The target was an acetyltransferase (GNAT) family protein from Paraburkholderia.

Target sequence: MAEVCYRLIVTDRLTPIGYCTFCIQISHWQDVEVDLDEVWLARDYRGKGIGQAMAEKVADITIVTLEELDARVKENSRRQLGLDVCVGGDVYSRSGESFVRCTCDALIAGADFTDWHALRFTRFGCDARW

Starting minibinder sequence: MSYFPFNIYIKVEKKDGDEVKIIEIILEVSEDNVEIEEVDGKVKIKVKIKYIEDGEEKEVEIEFETKKKVSKKEALRLAVFILFKEILKKNR

Predicted starting complex, target first:
Amino acid sequence: MAEVCYRLIVTDRLTPIGYCTFCIQISHWQDVEVDLDEVWLARDYRGKGIGQAMAEKVADITIVTLEELDARVKENSRRQLGLDVCVGGDVYSRSGESFVRCTCDALIAGADFTDWHALRFTRFGCDARW
Amino acid sequence: MSYFPFNIYIKVEKKDGDEVKIIEIILEVSEDNVEIEEVDGKVKIKVKIKYIEDGEEKEVEIEFETKKKVSKKEALRLAVFILFKEILKKNR
Repeated sequence: MAEVCYRLIVTDRLTPIGYCTFCIQISHWQDVEVDLDEVWLARDYRGKGIGQAMAEKVADITIVTLEELDARVKENSRRQLGLDVCVGGDVYSRSGESFVRCTCDALIAGADFTDWHALRFTRFGCDARW
Repeated sequence: MSYFPFNIYIKVEKKDGDEVKIIEIILEVSEDNVEIEEVDGKVKIKVKIKYIEDGEEKEVEIEFETKKKVSKKEALRLAVFILFKEILKKNR
């Protein structure tokens, strides 16, 4: 299993106004999990599309990671590798649930726009855990 | 305005085992910088993006085609997606 963790920080000039921590886990078995840990946006900056932009960047980072995997599988196999991909996180608010869903939606859209050579996505899941 | 009222600074801290890499990006995007042209069932899209990478101002024109009709907002999102991926790949 491979895991890479990220912290996305959003600022207004020099002031941090939001962040997201997450990990991308790739199992030996065909499972990819994007585990959303903490998501925070300062109250005065909510309702402005910033949360959506953050979710999109999480999805973009995930797509780049999957493109790296795609290249490695292409080099080492003549067959396609089927992957199940899930975006998940523990949620404590409707805003948290929306962030998980927005991330999953952005990931699906990004994967659909990208040309894949060795990977095939058999399922995309959205697991907002209350 | 087509822009957010502020620039979004994106600092990405990547942890792979004990290695930590930092990528810093500031994006300035606007629907006003989006050109969409439909010709023969193809949609040609051009988006001019100004951004700051590691303190240096840069400008790029992202050009691509789709088969289905897209709004300016969707075109902008796709252009940002293309650019962000290129920046991440360059900073391997």

All structures and outcomes described here were computed predictions, with none measured by experiment.

## Design 1: position 81

The first mutation put tryptophan in place of Phe81, a binder helix residue that lay against the target's Asp60, Ile63, Gly110 and Phe113. The result was a large predicted loss, and the starting design remained the incumbent. The binder could no longer be placed reliably, perhaps because the double ring was too bulky for this site between target helices.

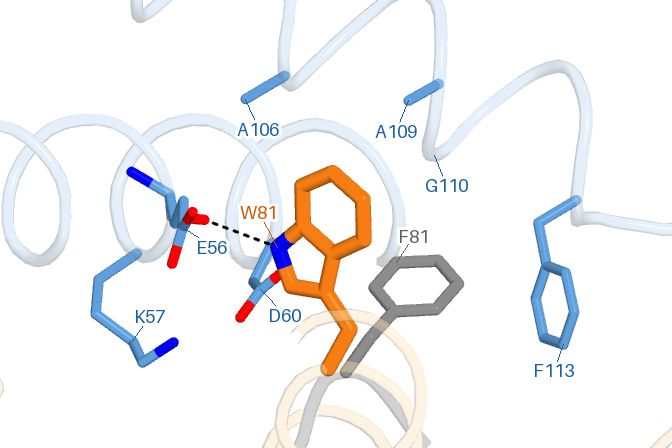
Tryptophan in place of Phe81 near target Asp60, Gly110 and Phe113, with the old side chain gray, the new one orange and target residues blue. Throughout, dashed lines are the polar contacts of just the one model drawn; the text counts only contacts that most of the models share.

## Design 2: positions 15 and 92

This design had phenylalanine in place of Lys15, on the binder's first strand, and leucine in place of the terminal Arg92. Lys15 had shared a backbone hydrogen bond with target Cys5, and Arg92 a salt bridge with target Glu68. The modelled interface improved, and both mutations were carried forward. Phe15 kept the backbone bond and added packing against target Cys5 and Tyr6, while Leu92 lost the salt bridge and only grazed Tyr6. The aromatic packing may have helped, but neither mutation was tested alone.

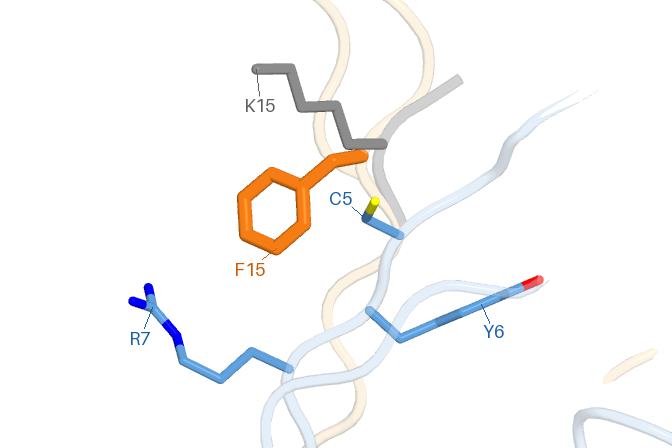
Phenylalanine in place of Lys15, beside target Cys5, Tyr6 and Arg7.

## Design 3: positions 84 and 85

The binder helix received tyrosine in place of Phe84 and arginine in place of Lys85. Phe84 had contacted target Lys57, Asp60 and Ile61; Lys85 had lain along target Ile63 and Val64 and paired with Glu67. The combination was expected to reduce affinity sharply and was dropped. No dependable bound arrangement emerged. Two enlarged neighbours may have crowded the target helix, though their effects could not be separated.

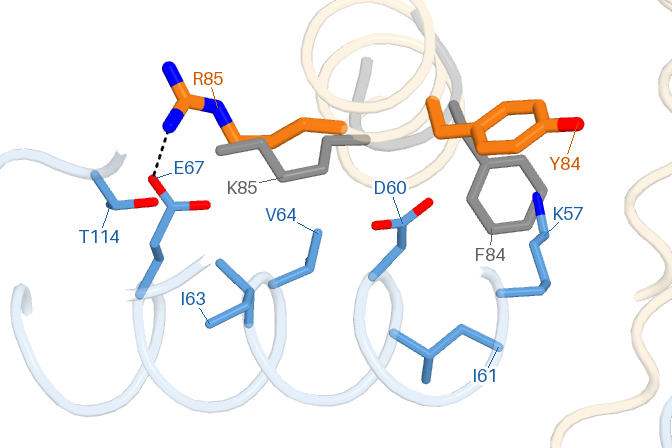
Tyrosine in place of Phe84 and arginine in place of Lys85, with target Lys57, Asp60, Val64 and Glu67.

## Design 4: positions 9 and 12

The binder's first strand took tryptophan in place of Tyr9 and proline in place of Val12. Tyr9 had touched target Thr11 and bonded to its backbone, while Val12 had met target Ile61. The modelled interface deteriorated severely, and the incumbent stood. The binder's position became uncertain. Proline lacks an amide hydrogen and could have distorted the strand, but the tryptophan may also have contributed.

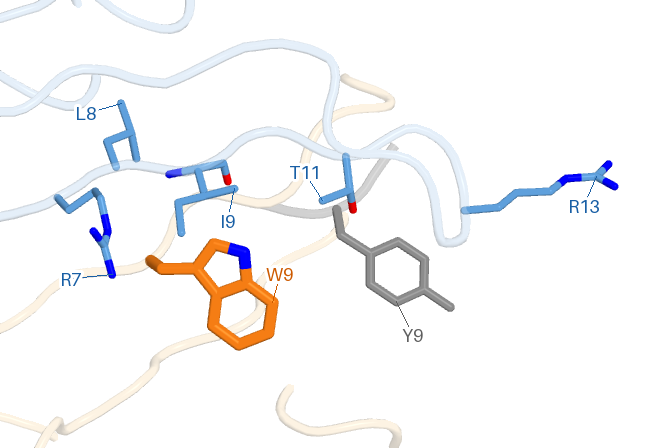
Tryptophan in place of Tyr9, overlaid on the earlier design's pose near target Ile9, Thr11 and Arg13.

## Design 5: position 9

Here the binder had asparagine in place of Tyr9, the strand residue that had packed and paired with target Thr11. A large predicted gain made this the incumbent. Asn9 retained the backbone hydrogen bond but gave up the packing. A small polar side chain may have suited the spot better, although the contacts alone did not explain the gain.

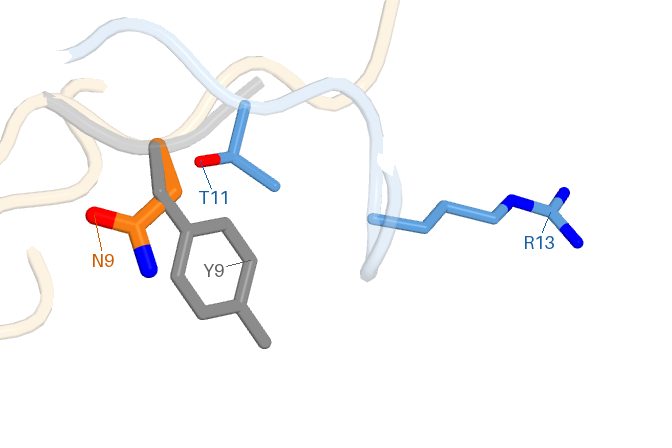
Asparagine in place of Tyr9, with target Thr11 and Arg13.

## Design 6: position 84

Glutamine went in place of the binder's Phe84, whose ring rested on target Lys57 and Asp60 in the incumbent. Predicted affinity fell steeply, so phenylalanine stayed. Gln84 hydrogen-bonded to both residues and still packed against Lys57, while several contacts shifted elsewhere. The new polar bonds apparently could not replace a flat hydrophobic face on the target helix.

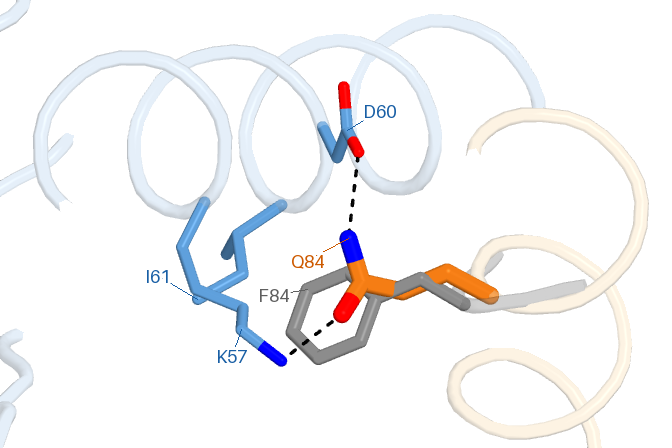
Glutamine in place of Phe84, with target Lys57, Asp60 and Ile61.

## Design 7: position 84

This mutation put tryptophan in place of the binder's Phe84, again replacing the ring over target Lys57 and Asp60. It brought a large predicted loss and was discarded. Trp84 kept only the Lys57 contact, and binder Ile10 exchanged target Lys57 for Leu8, Val10 and Ala53. Together with the glutamine result, this suggested that the site needed phenylalanine's size and shape as well as its hydrophobicity.

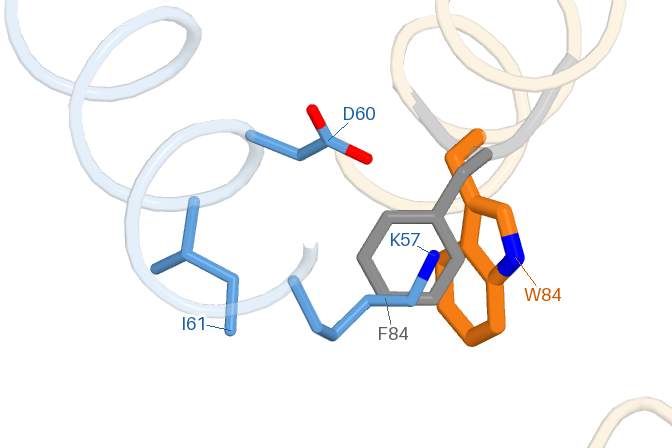
Tryptophan in place of Phe84, with target Lys57, Asp60 and Ile61.

## Design 8: position 85

The binder helix took glutamine in place of Lys85, which had contacted target Ile63 and Val64 and formed a salt bridge with Glu67. The modelled interface deteriorated greatly, leaving the incumbent unchanged. Gln85 held on to Ile63 alone, and binder Phe64 and Phe81 lost contact with target Phe113 and Ile63, respectively. The shorter, neutral side chain probably sacrificed both charge pairing and packing.

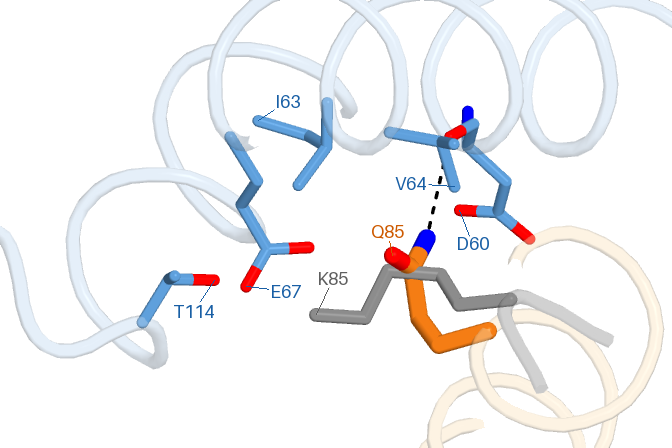
Glutamine in place of Lys85, near target Ile63, Val64 and Glu67.

## Design 9: position 4

Proline went in place of Phe4, a binder loop residue that had leaned on target Ile50. Predicted affinity was essentially unchanged, and the mutation was not adopted. Pro4 made no lasting target contact, and binder Ile8 came away from target Val10. These loop contacts therefore seemed to contribute little.

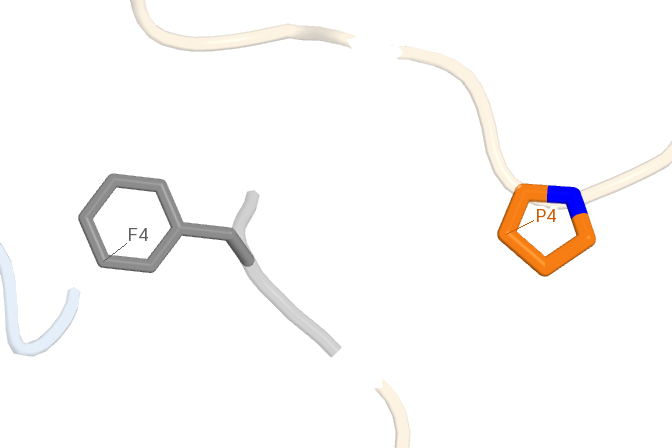
Proline in place of Phe4, with the old binder overlaid on the new pose and no target residue near enough to draw.

## Design 10: position 14

The binder's first strand received alanine in place of Lys14, which had lain against target Val4 and Tyr6. This was expected to reduce affinity substantially, and lysine was retained. Ala14 reached only Tyr6. Lysine's long hydrocarbon stem had probably supplied packing that a methyl group could not.

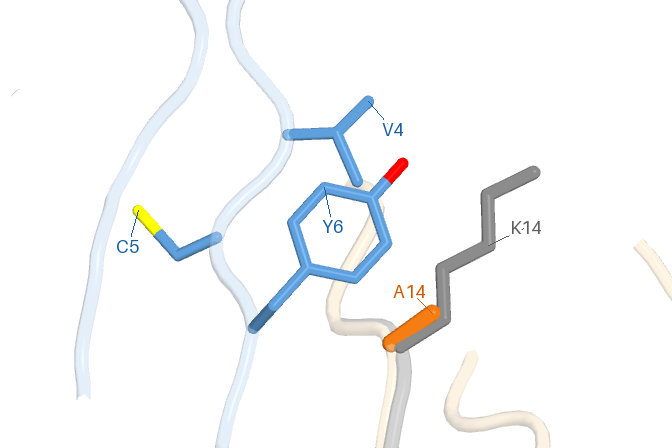
Alanine in place of Lys14, beside target Val4, Cys5 and Tyr6.

## Design 11: position 64

This design had isoleucine in place of Phe64, which had contacted target Phe113 from the binder's fifth strand. The modelled interface was about as good as before, and the incumbent stayed. Ile64 only brushed Phe113. Binder Leu78, Phe81 and Ile82 also covered that ring, which may have made the contact dispensable.

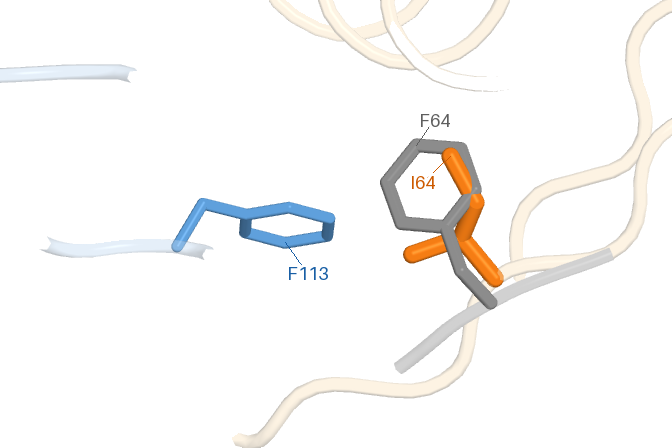
Isoleucine in place of Phe64, with target Phe113.

## Design 12: position 7

Histidine went in place of Asn7, a binder loop residue in glancing contact with target Thr11, Asp12 and Arg13. The predicted loss was large, and the mutation was set aside. His7 gained packing and a backbone hydrogen bond with Arg13; binder Val12 picked up target Leu8, while binder Ile8 lost target Val10. These changes did not readily explain the outcome.

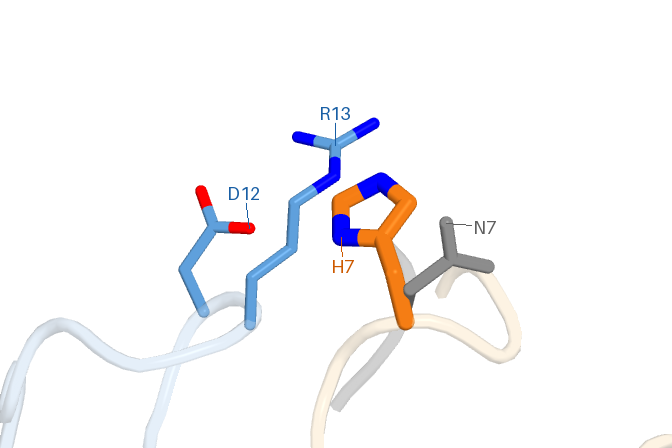
Histidine in place of Asn7, beside target Asp12 and Arg13.

## Design 13: position 85

Arginine in place of the binder's Lys85 was now tried alone, replacing the lysine that spanned target Ile63, Val64 and Glu67. Modelled affinity dropped sharply, so lysine remained. Arg85 preserved the Glu67 salt bridge and Val64 contact but lost Ile63. Positive charge was evidently insufficient: both arginine and glutamine gave up part of lysine's packing, suggesting that its slender chain mattered too.

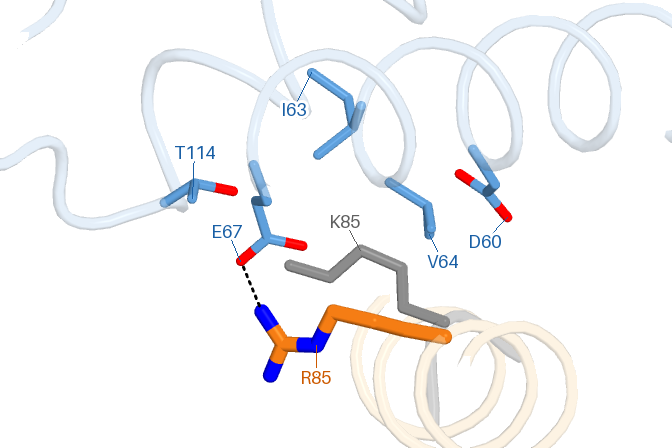
Arginine in place of Lys85, near target Ile63, Val64 and Glu67.

## Design 14: position 88

The binder helix received isoleucine in place of Leu88, which had sat against target Ile61 and Val64. The mutation was expected to enhance affinity, and this design became the incumbent. Ile88 touched the same pair, while binder Ile10 eased away from target Lys57. Branching nearer the backbone may have fitted this hydrophobic patch better, though the contacts revealed no clear cause.

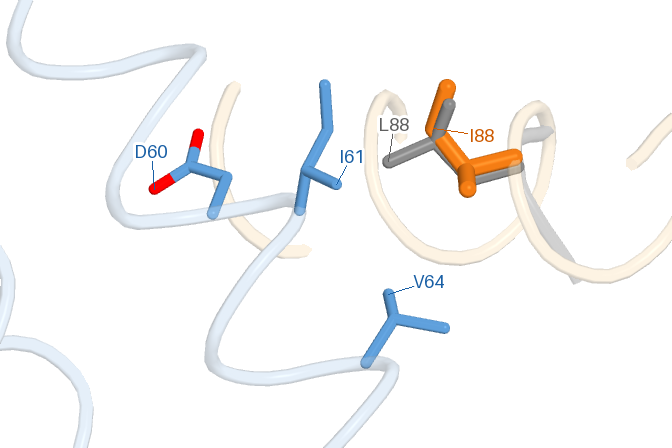
Isoleucine in place of Leu88, with target Asp60, Ile61 and Val64.

## Design 15: position 13

Aspartate went in place of Glu13, a binder strand residue that had engaged target Arg7 through a backbone hydrogen bond, packing and a salt bridge. A large predicted loss followed, and glutamate was kept. No trustworthy placement of the binder was found. Since the charge was unchanged, the shorter reach or aspartate's poorer fit to strands was a likely cause.

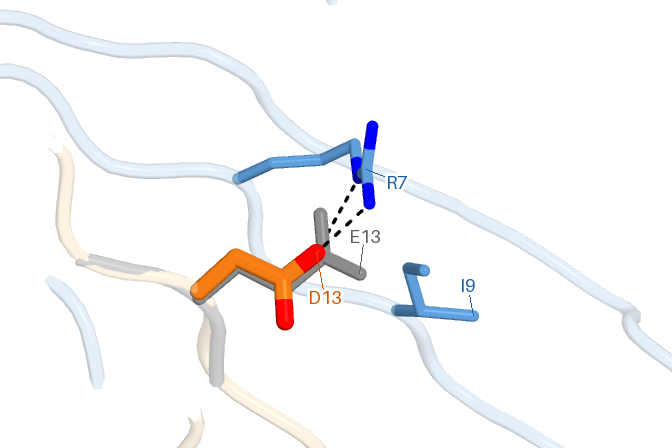
Aspartate in place of Glu13, with target Arg7 and Ile9.

## Design 16: position 10

The binder's first strand took asparagine in place of Ile10, which had only skimmed target Leu8, Ile9 and Lys57. The modelled interface deteriorated severely, and the incumbent held. The complex was too uncertain for new contacts to be assigned. Isoleucine may have supported the strand or the binder's core in a way that a polar residue could not.

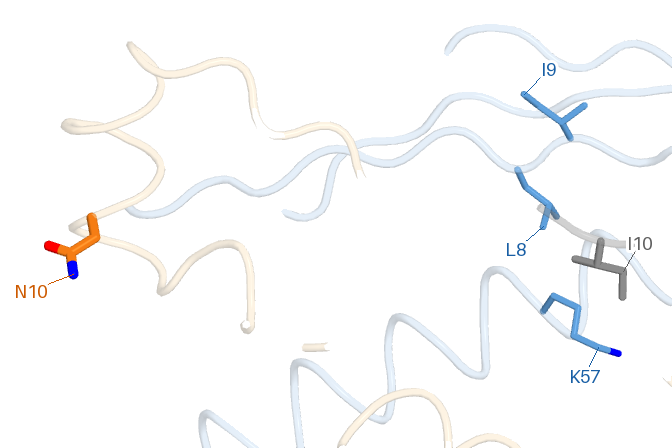
Asparagine in place of Ile10, overlaid on the earlier design's pose near target Leu8, Ile9 and Lys57.

## The resulting binder

Design 14 was the best overall, a large predicted gain over the start, with a confidently modelled interface. It carried asparagine in place of Tyr9, phenylalanine in place of Lys15, isoleucine in place of Leu88 and leucine in place of Arg92.

Final sequence: MSYFPFNINIKVEKFDGDEVKIIEIILEVSEDNVEIEEVDGKVKIKVKIKYIEDGEEKEVEIEFETKKKVSKKEALRLAVFILFKEIIKKNL

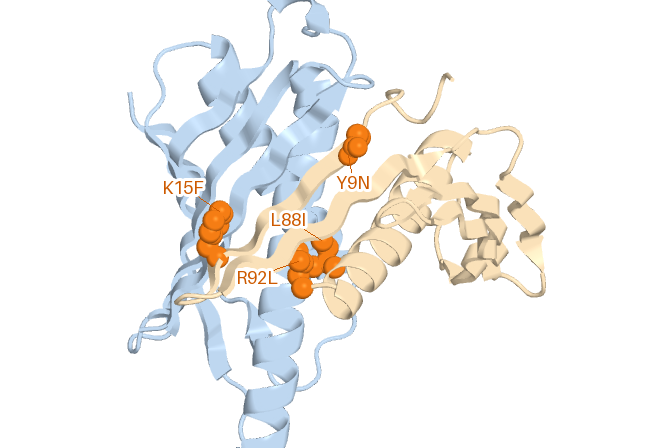
The whole final complex, with the target pale blue, the binder pale orange and side chains that differ from the start as orange spheres.

## What the predictions favored

The predictions favored a binder strand paired with the target's backbone from Cys5 to Thr11. Along it, they preferred a small polar asparagine at binder position 9, hydrophobic isoleucine at 10, glutamate at 13 to reach target Arg7, and a long lysine at 14 over target Val4 and Tyr6. Phenylalanine at 15 was favored jointly with leucine at 92.

On the binder helix, they favored phenylalanine at 81 against target Ile63 and Phe113, and at 84 against target Lys57, Asp60 and Ile61. Lysine at 85 combined packing with a salt bridge to target Glu67, and isoleucine at 88 covered target Ile61 and Val64. Binder Arg77 and Lys89 also paired with acidic target residues but were never varied, while positions 4 and 64 each tolerated a substitution.

The predictions argued against larger rings at binder positions 81 and 84, polar replacements at 10 and 84, shorter side chains at 13 and 14, glutamine or arginine at 85, histidine at 7, and probably proline within the pairing strand. Neither preserving a charge nor adding hydrogen bonds was enough to protect predicted affinity.